# Designing a minibinder against an LprI family protein

A histidine sits next to an isoleucine in a long loop of our target, a lysozyme inhibitor LprI family protein from Pseudomonadota. That loop and the acidic helices on either side form the site for a three-helix minibinder of 65 residues. All structures and binding effects described here come from computation, not experiment.

Target: MKSLVIAAVLTLATPLSYAASFDCQKASSSVEKAICSNPTLGKLDEALAENYRYMMASNIGDGARKDLRQTQRAWVAKRNKCADGACIEAAYRSRVDDVCDYPVISGIHPNCTSSDEIK

Starting binder: GPPPVFSPRQIRASLAHARKLRRRLRRGSPRARRQLRRMREAVDPAKASPEAREAYEAQIRIILA

Folding the sequences together gives this model.
Amino acid sequence: MKSLVIAAVLTLATPLSYAASFDCQKASSSVEKAICSNPTLGKLDEALAENYRYMMASNIGDGARKDLRQTQRAWVAKRNKCADGACIEAAYRSRVDDVCDYPVISGIHPNCTSSDEIK
Amino acid sequence: GPPPVFSPRQIRASLAHARKLRRRLRRGSPRARRQLRRMREAVDPAKASPEAREAYEAQIRIILA
Repeated sequence: MKSLVIAAVLTLATPLSYAASFDCQKASSSVEKAICSNPTLGKLDEALAENYRYMMASNIGDGARKDLRQTQRAWVAKRNKCADGACIEAAYRSRVDDVCDYPVISGIHPNCTSSDEIK
Repeated sequence: GPPPVFSPRQIRASLAHARKLRRRLRRGSPRARRQLRRMREAVDPAKASPEAREAYEAQIRIILA
């Protein structure tokens, strides 16, 4: 009797390529592809997008909002010059924390994700 | 009537943020010290509504505890 061993491939759900700030199906640069292929970088991108959204929706003042917008654009350009994943990770970890350094004028600050919460 | 200025969810989030800042200050983080200084400089209690002033002071009490 020939035993057919059907190896059931238990596909643990591998995380899909994910970034919150851009569409991974349209990722074209080596930096964007690295973010999409590394779950830690994807989580950092999500945290940054979330923190940015919380701060922009908070009463930080128009000057801080303009600065946050301008420094975000500059940061994206700097991240896109990274040569490897370590550079990308370090850029994200610093920016995730920096975005939440703006004070909220009303005295209520949102609960941002800190970079050290993401492994 | 007018809605409350801060929802219970917003208040809980602000206290969680304050506890995180306290922990970072206790670890000697220069970034945390800068953040506290900027917070104190940005809020003028004399110009704040009573509710905003109370929320600010609740956060400061946690941060410095």

Below, residues numbered 97 and above are the target's, and all others are the binder's. Initially, helix 1 lies along Ile108 to Cys112, helix 2 faces Asp97 to Pro103, and helix 3 meets Gly107 and Ile108. Each variant makes one replacement in the running best and is compared with it.

1. p.His17Phe is predicted to bind better and becomes the running best. In helix 1, the histidine rests only against the target's His109, whereas phenylalanine extends over Pro110, Asn111 and Cys112 too. A flat, nonpolar ring seems well suited to covering this loop. Elsewhere, Arg24 and Ser29 gain polar links to Asp116, while Arg38 leaves Pro103.

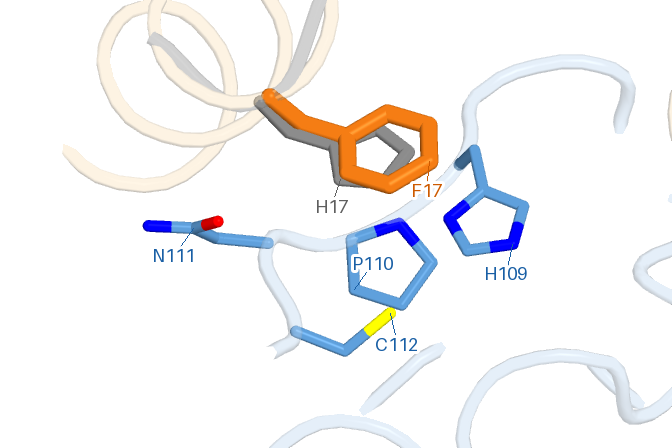
p.His17Phe beside His109 to Cys112, with the old binder overlaid on the new pose, the old side chain gray, the new one orange and target residues blue. Each close-up shows one of several predicted models, with close polar atoms joined by dashes; only those that persist from model to model count as bonds in the text.

2. p.Met39Leu is predicted to be deleterious. Both side chains touch His109 from helix 2, but in the variant Ala42 loses Pro103 and Gln59 no longer leans on His109. Branched leucine may fit less easily than flexible methionine, nudging the surrounding interface.

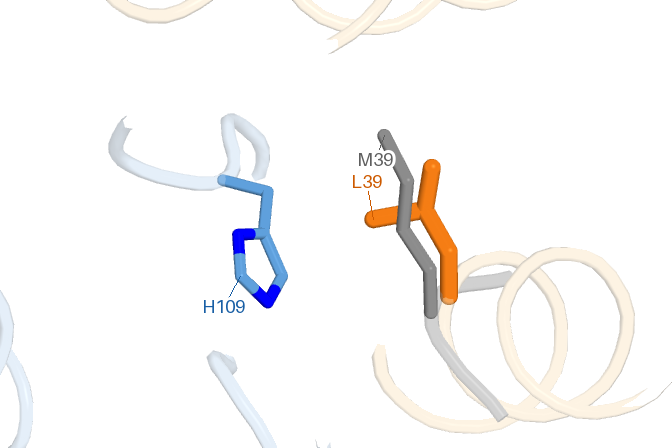
p.Met39Leu next to the target's His109.

3. p.Lys20Arg is predicted to be neutral, so lysine stays. From helix 1, either residue hydrogen-bonds to Asn111 and the Cys112 backbone and forms a salt bridge with Glu117. Phe17 slips off Pro110, but the two long, positive side chains appear interchangeable.

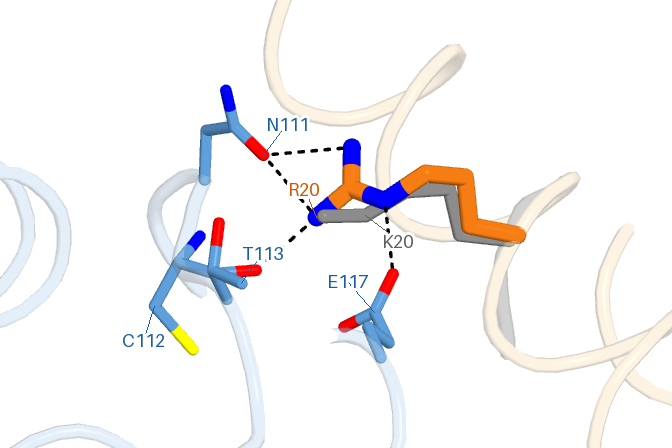
p.Lys20Arg with Asn111, Cys112, Thr113 and Glu117.

4. p.Gln35Thr is predicted to be tolerated, without improving on the running best. Glutamine in helix 2 hydrogen-bonds to Asp101, Ser114 and the Cys100 backbone. The shorter threonine keeps only the Asp101 bond, suggesting that the wider network is dispensable.

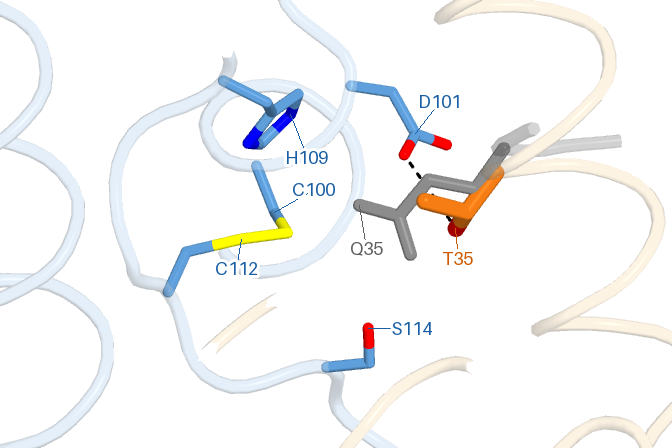
p.Gln35Thr among Cys100, Asp101, His109, Cys112 and Ser114.

5. p.Ala48Leu is predicted to be advantageous and joins Phe17 in the running best. Alanine, in a binder loop, has no lasting contact with the target, while leucine reaches Gly107. Glycine leaves its backbone accessible, and the larger nonpolar side chain probably helps by covering it.

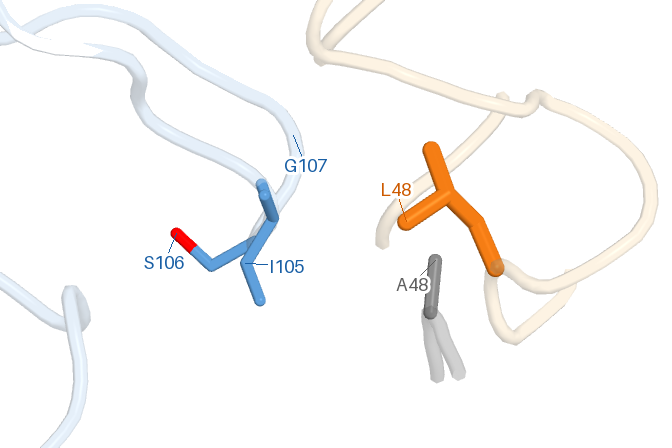
p.Ala48Leu near Ile105, Ser106 and Gly107.

6. p.Ser14Asp is expected to give a weaker binder. Serine in helix 1 sits against Ile108, which aspartate only grazes. Phe17 also loses Pro110, and Gln35 its bonds to Cys100 and Asp101. A carboxylate is plausibly a poor neighbour for isoleucine, which cannot replace the water around a charge.

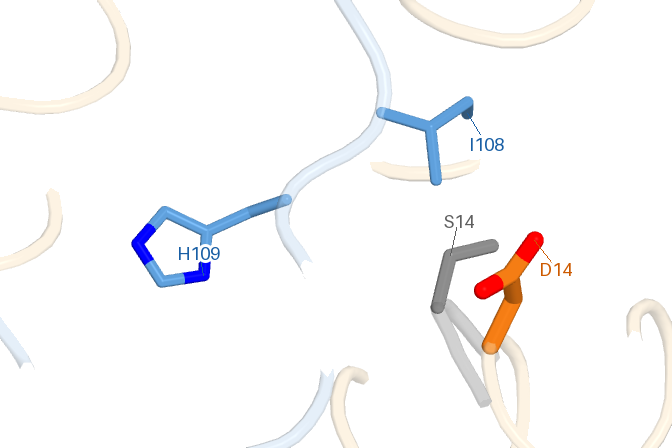
p.Ser14Asp beside Ile108 and His109.

7. p.Arg31Glu is predicted to be neutral and is not kept. Arginine in helix 2 forms salt bridges with Asp97 and Asp101. Glutamate gives these up and lies against Asp116, despite their like charges. That a charge reversal changes so little suggests the bridges add little net benefit.

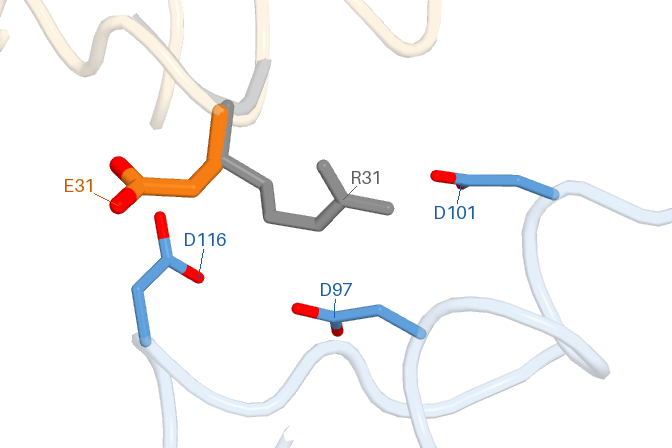
p.Arg31Glu with Asp97, Asp101 and Asp116.

8. p.Phe17Gln is predicted to bind far worse. Glutamine keeps Asn111 and hydrogen-bonds to the Cys112 backbone, but abandons His109 and Pro110. Gln35 also loses its bonds to Cys100 and Asp101. The new hydrogen bond seems a poor exchange for the ring's broad surface.

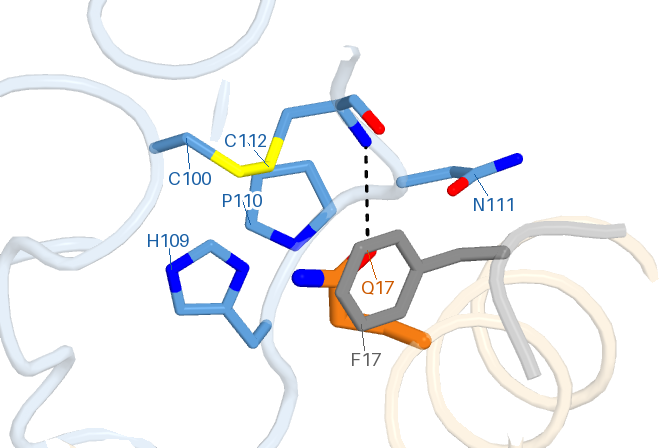
p.Phe17Gln with Cys100 and His109 to Cys112.

9. p.Phe17Leu is predicted to be severely damaging. Leucine holds His109 but misses Pro110, Asn111 and Cys112, and the same Gln35 bonds disappear. Since leucine is also hydrophobic, the size and flat shape of phenylalanine probably matter as well.

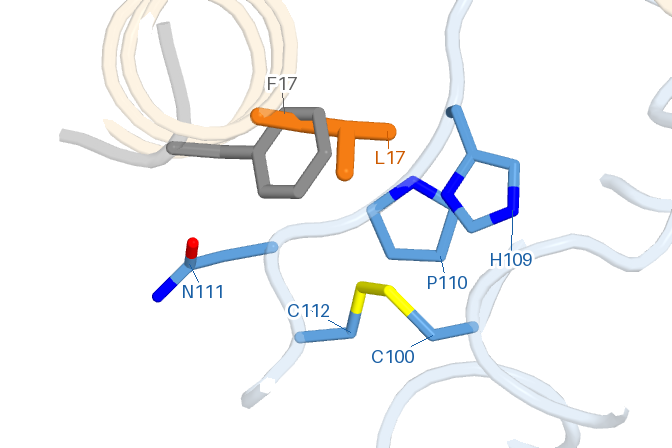
p.Phe17Leu with Cys100 and His109 to Cys112.

10. p.Arg31Lys is predicted to be tolerated, leaving the running best unchanged. Lysine retains the Asp97 salt bridge and trades the one with Asp101 for a hydrogen bond to Ser115. Nearby, Arg24 parts from Glu117 and Ser29 from Asp116. The exact polar partners of position 31 again seem unimportant.

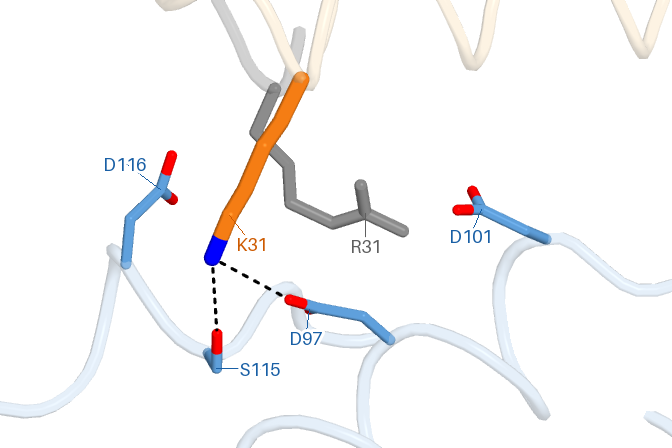
p.Arg31Lys among Asp97, Asp101, Ser115 and Asp116.

11. p.Gln59Thr is predicted to be neutral, and glutamine remains. From helix 3, glutamine lies against Ile108 and His109 and hydrogen-bonds to the His109 backbone. Threonine merely brushes Ile108, and Phe17 loses Pro110 and Asn111. The contacts do not explain why this costs so little.

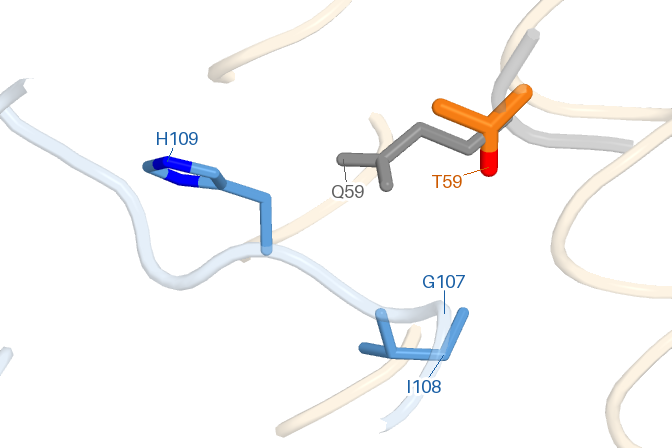
p.Gln59Thr beside Gly107, Ile108 and His109.

12. p.Ala32Asp scores about level with the running best and is set aside. Alanine in helix 2 makes no regular contact, and aspartate only skims Ser114. Hydrogen bonds from Arg24, Ser29 and Gln35 drop away without a clear penalty, so this edge of the interface looks forgiving.

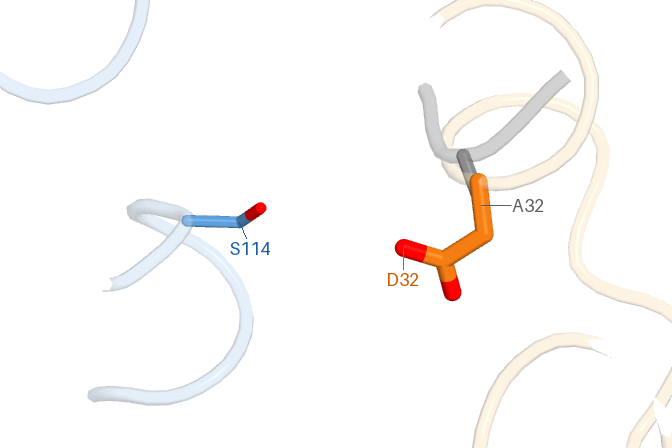
p.Ala32Asp near the target's Ser114.

13. p.Arg24Asn is inferior by the score. Arginine reaches from helix 1 to hydrogen-bond with Ser114, pair with Asp116 and rest against Glu117. Asparagine keeps none of these contacts, and Ser29 also lets go of Asp116. This acidic patch appears to reward length and positive charge at position 24.

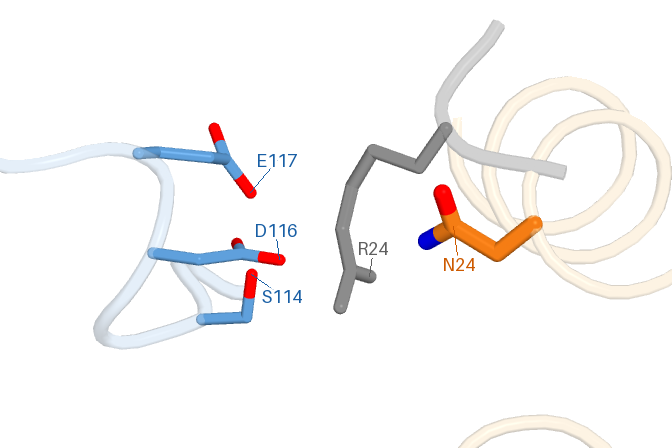
p.Arg24Asn facing Ser114, Asp116 and Glu117.

14. p.Phe17Val is expected to give a much weaker binder. Of the stretch that phenylalanine covers, valine touches only Asn111. Gln59 stops leaning on His109, and Gln35 again loses its bonds to Cys100 and Asp101. Like glutamine and leucine, valine apparently cannot span the loop.

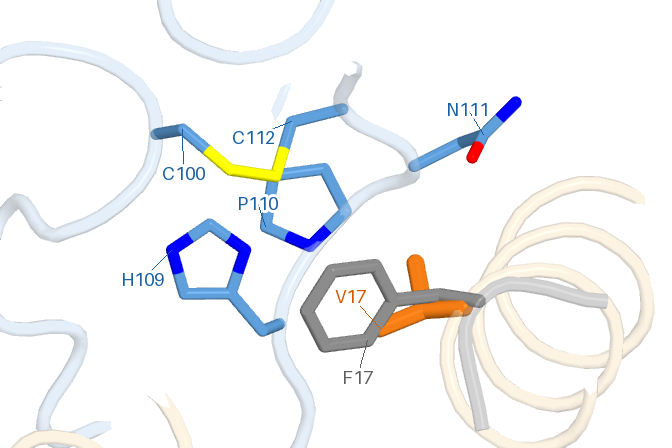
p.Phe17Val with Cys100 and His109 to Cys112.

15. p.Gln59Trp is predicted to be damaging. Tryptophan still contacts Ile108 and His109 but lacks the backbone hydrogen bond. Threonine lacks it too without penalty, so bulk is the likelier problem. Consistent with crowding, Phe17 loses Pro110 and Lys20 its bond to Asn111.

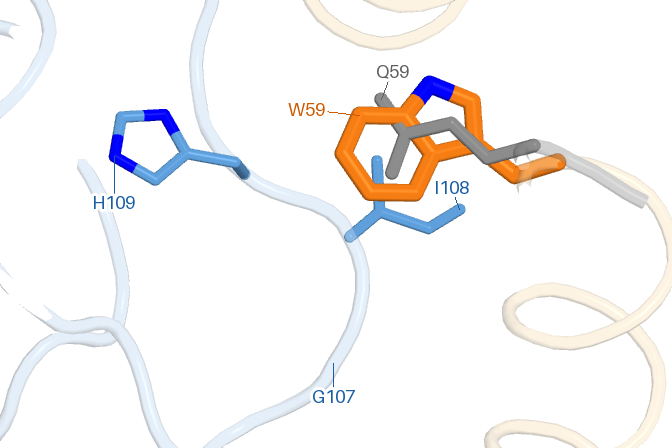
p.Gln59Trp beside Gly107, Ile108 and His109.

16. p.Ser14Glu is predicted to bind worse. Glutamate preserves serine's contact with Ile108, but Phe6 loses its own, and Phe17 and Lys20 give up Pro110 and Asn111, respectively. With both acids unfavorable at position 14, the cause may be negative charge, extra size or both.

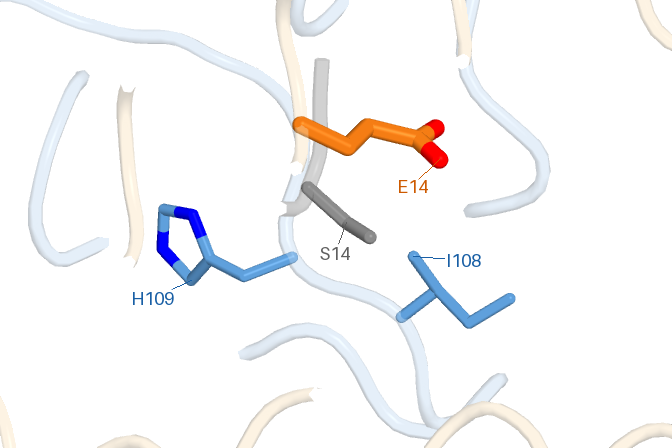
p.Ser14Glu beside Ile108 and His109.

17. p.Arg31Met is predicted to be beneficial and enters the running best. The salt bridges to Asp97 and Asp101 vanish, as does the Gln35 bond to Cys100, and methionine settles against Asp116. Arginine, lysine and glutamate all fare alike here, so the gain may come from making contact without the cost of stripping water from a charged side chain.

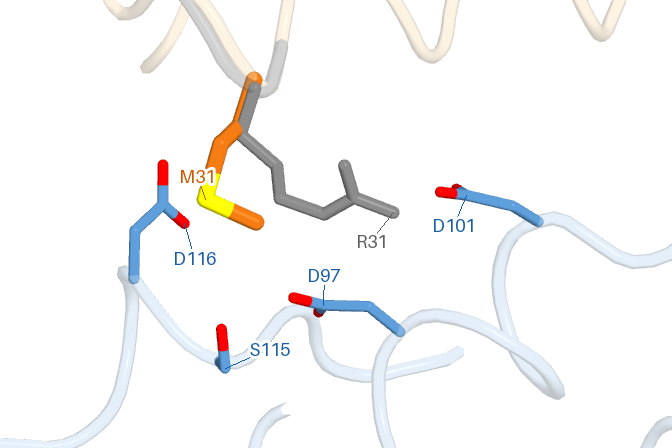
p.Arg31Met among Asp97, Asp101, Ser115 and Asp116.

18. p.Ala16Glu is predicted to be neutral and is not carried forward. Alanine in helix 1 hardly reaches Asn111, whereas glutamate lies against it and adds a hydrogen bond. That bond may simply replace one that each partner could make with water.

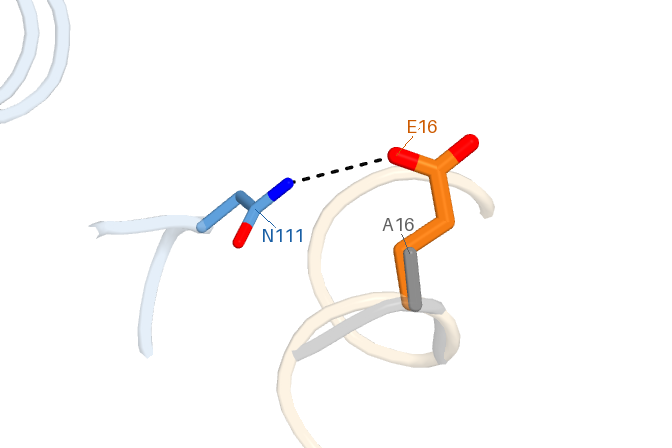
p.Ala16Glu next to the target's Asn111.

The best design overall is p.His17Phe + p.Ala48Leu + p.Arg31Met. It is predicted to bind far better than the starting design, with a confidently modelled interface.

Final binder: GPPPVFSPRQIRASLAFARKLRRRLRRGSPMARRQLRRMREAVDPAKLSPEAREAYEAQIRIILA

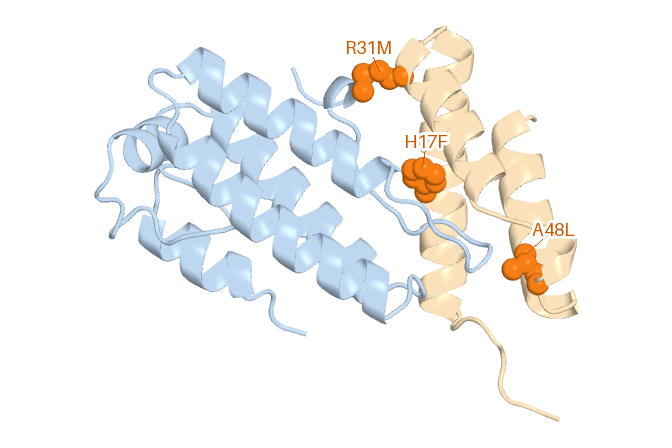
The whole final complex, with the target pale blue, the binder pale orange and the side chains that differ from the start as orange spheres.

For this target, the predictions favor close coverage of the loop from Gly107 to Cys112. The clearest preference is for phenylalanine at binder position 17, spanning His109 to Cys112. Histidine does worse there, and glutamine, leucine and valine far worse. Around it, the models favor leucine at 48 over Gly107, methionine at 39 against His109, and a small, uncharged serine at 14 beside Ile108.

On the acidic side, the predictions favor long, positive side chains in helix 1: lysine or arginine at 20 for Glu117, and arginine at 24 for Asp116. Position 31 does best with uncharged methionine, despite its acidic neighbours. Positions 16, 32 and 35 tolerate the replacements tried, and 59 accepts glutamine or threonine. Beyond giving up Phe17, the changes to avoid are an acid at 14, a short, neutral residue at 24, leucine at 39 and bulky tryptophan at 59.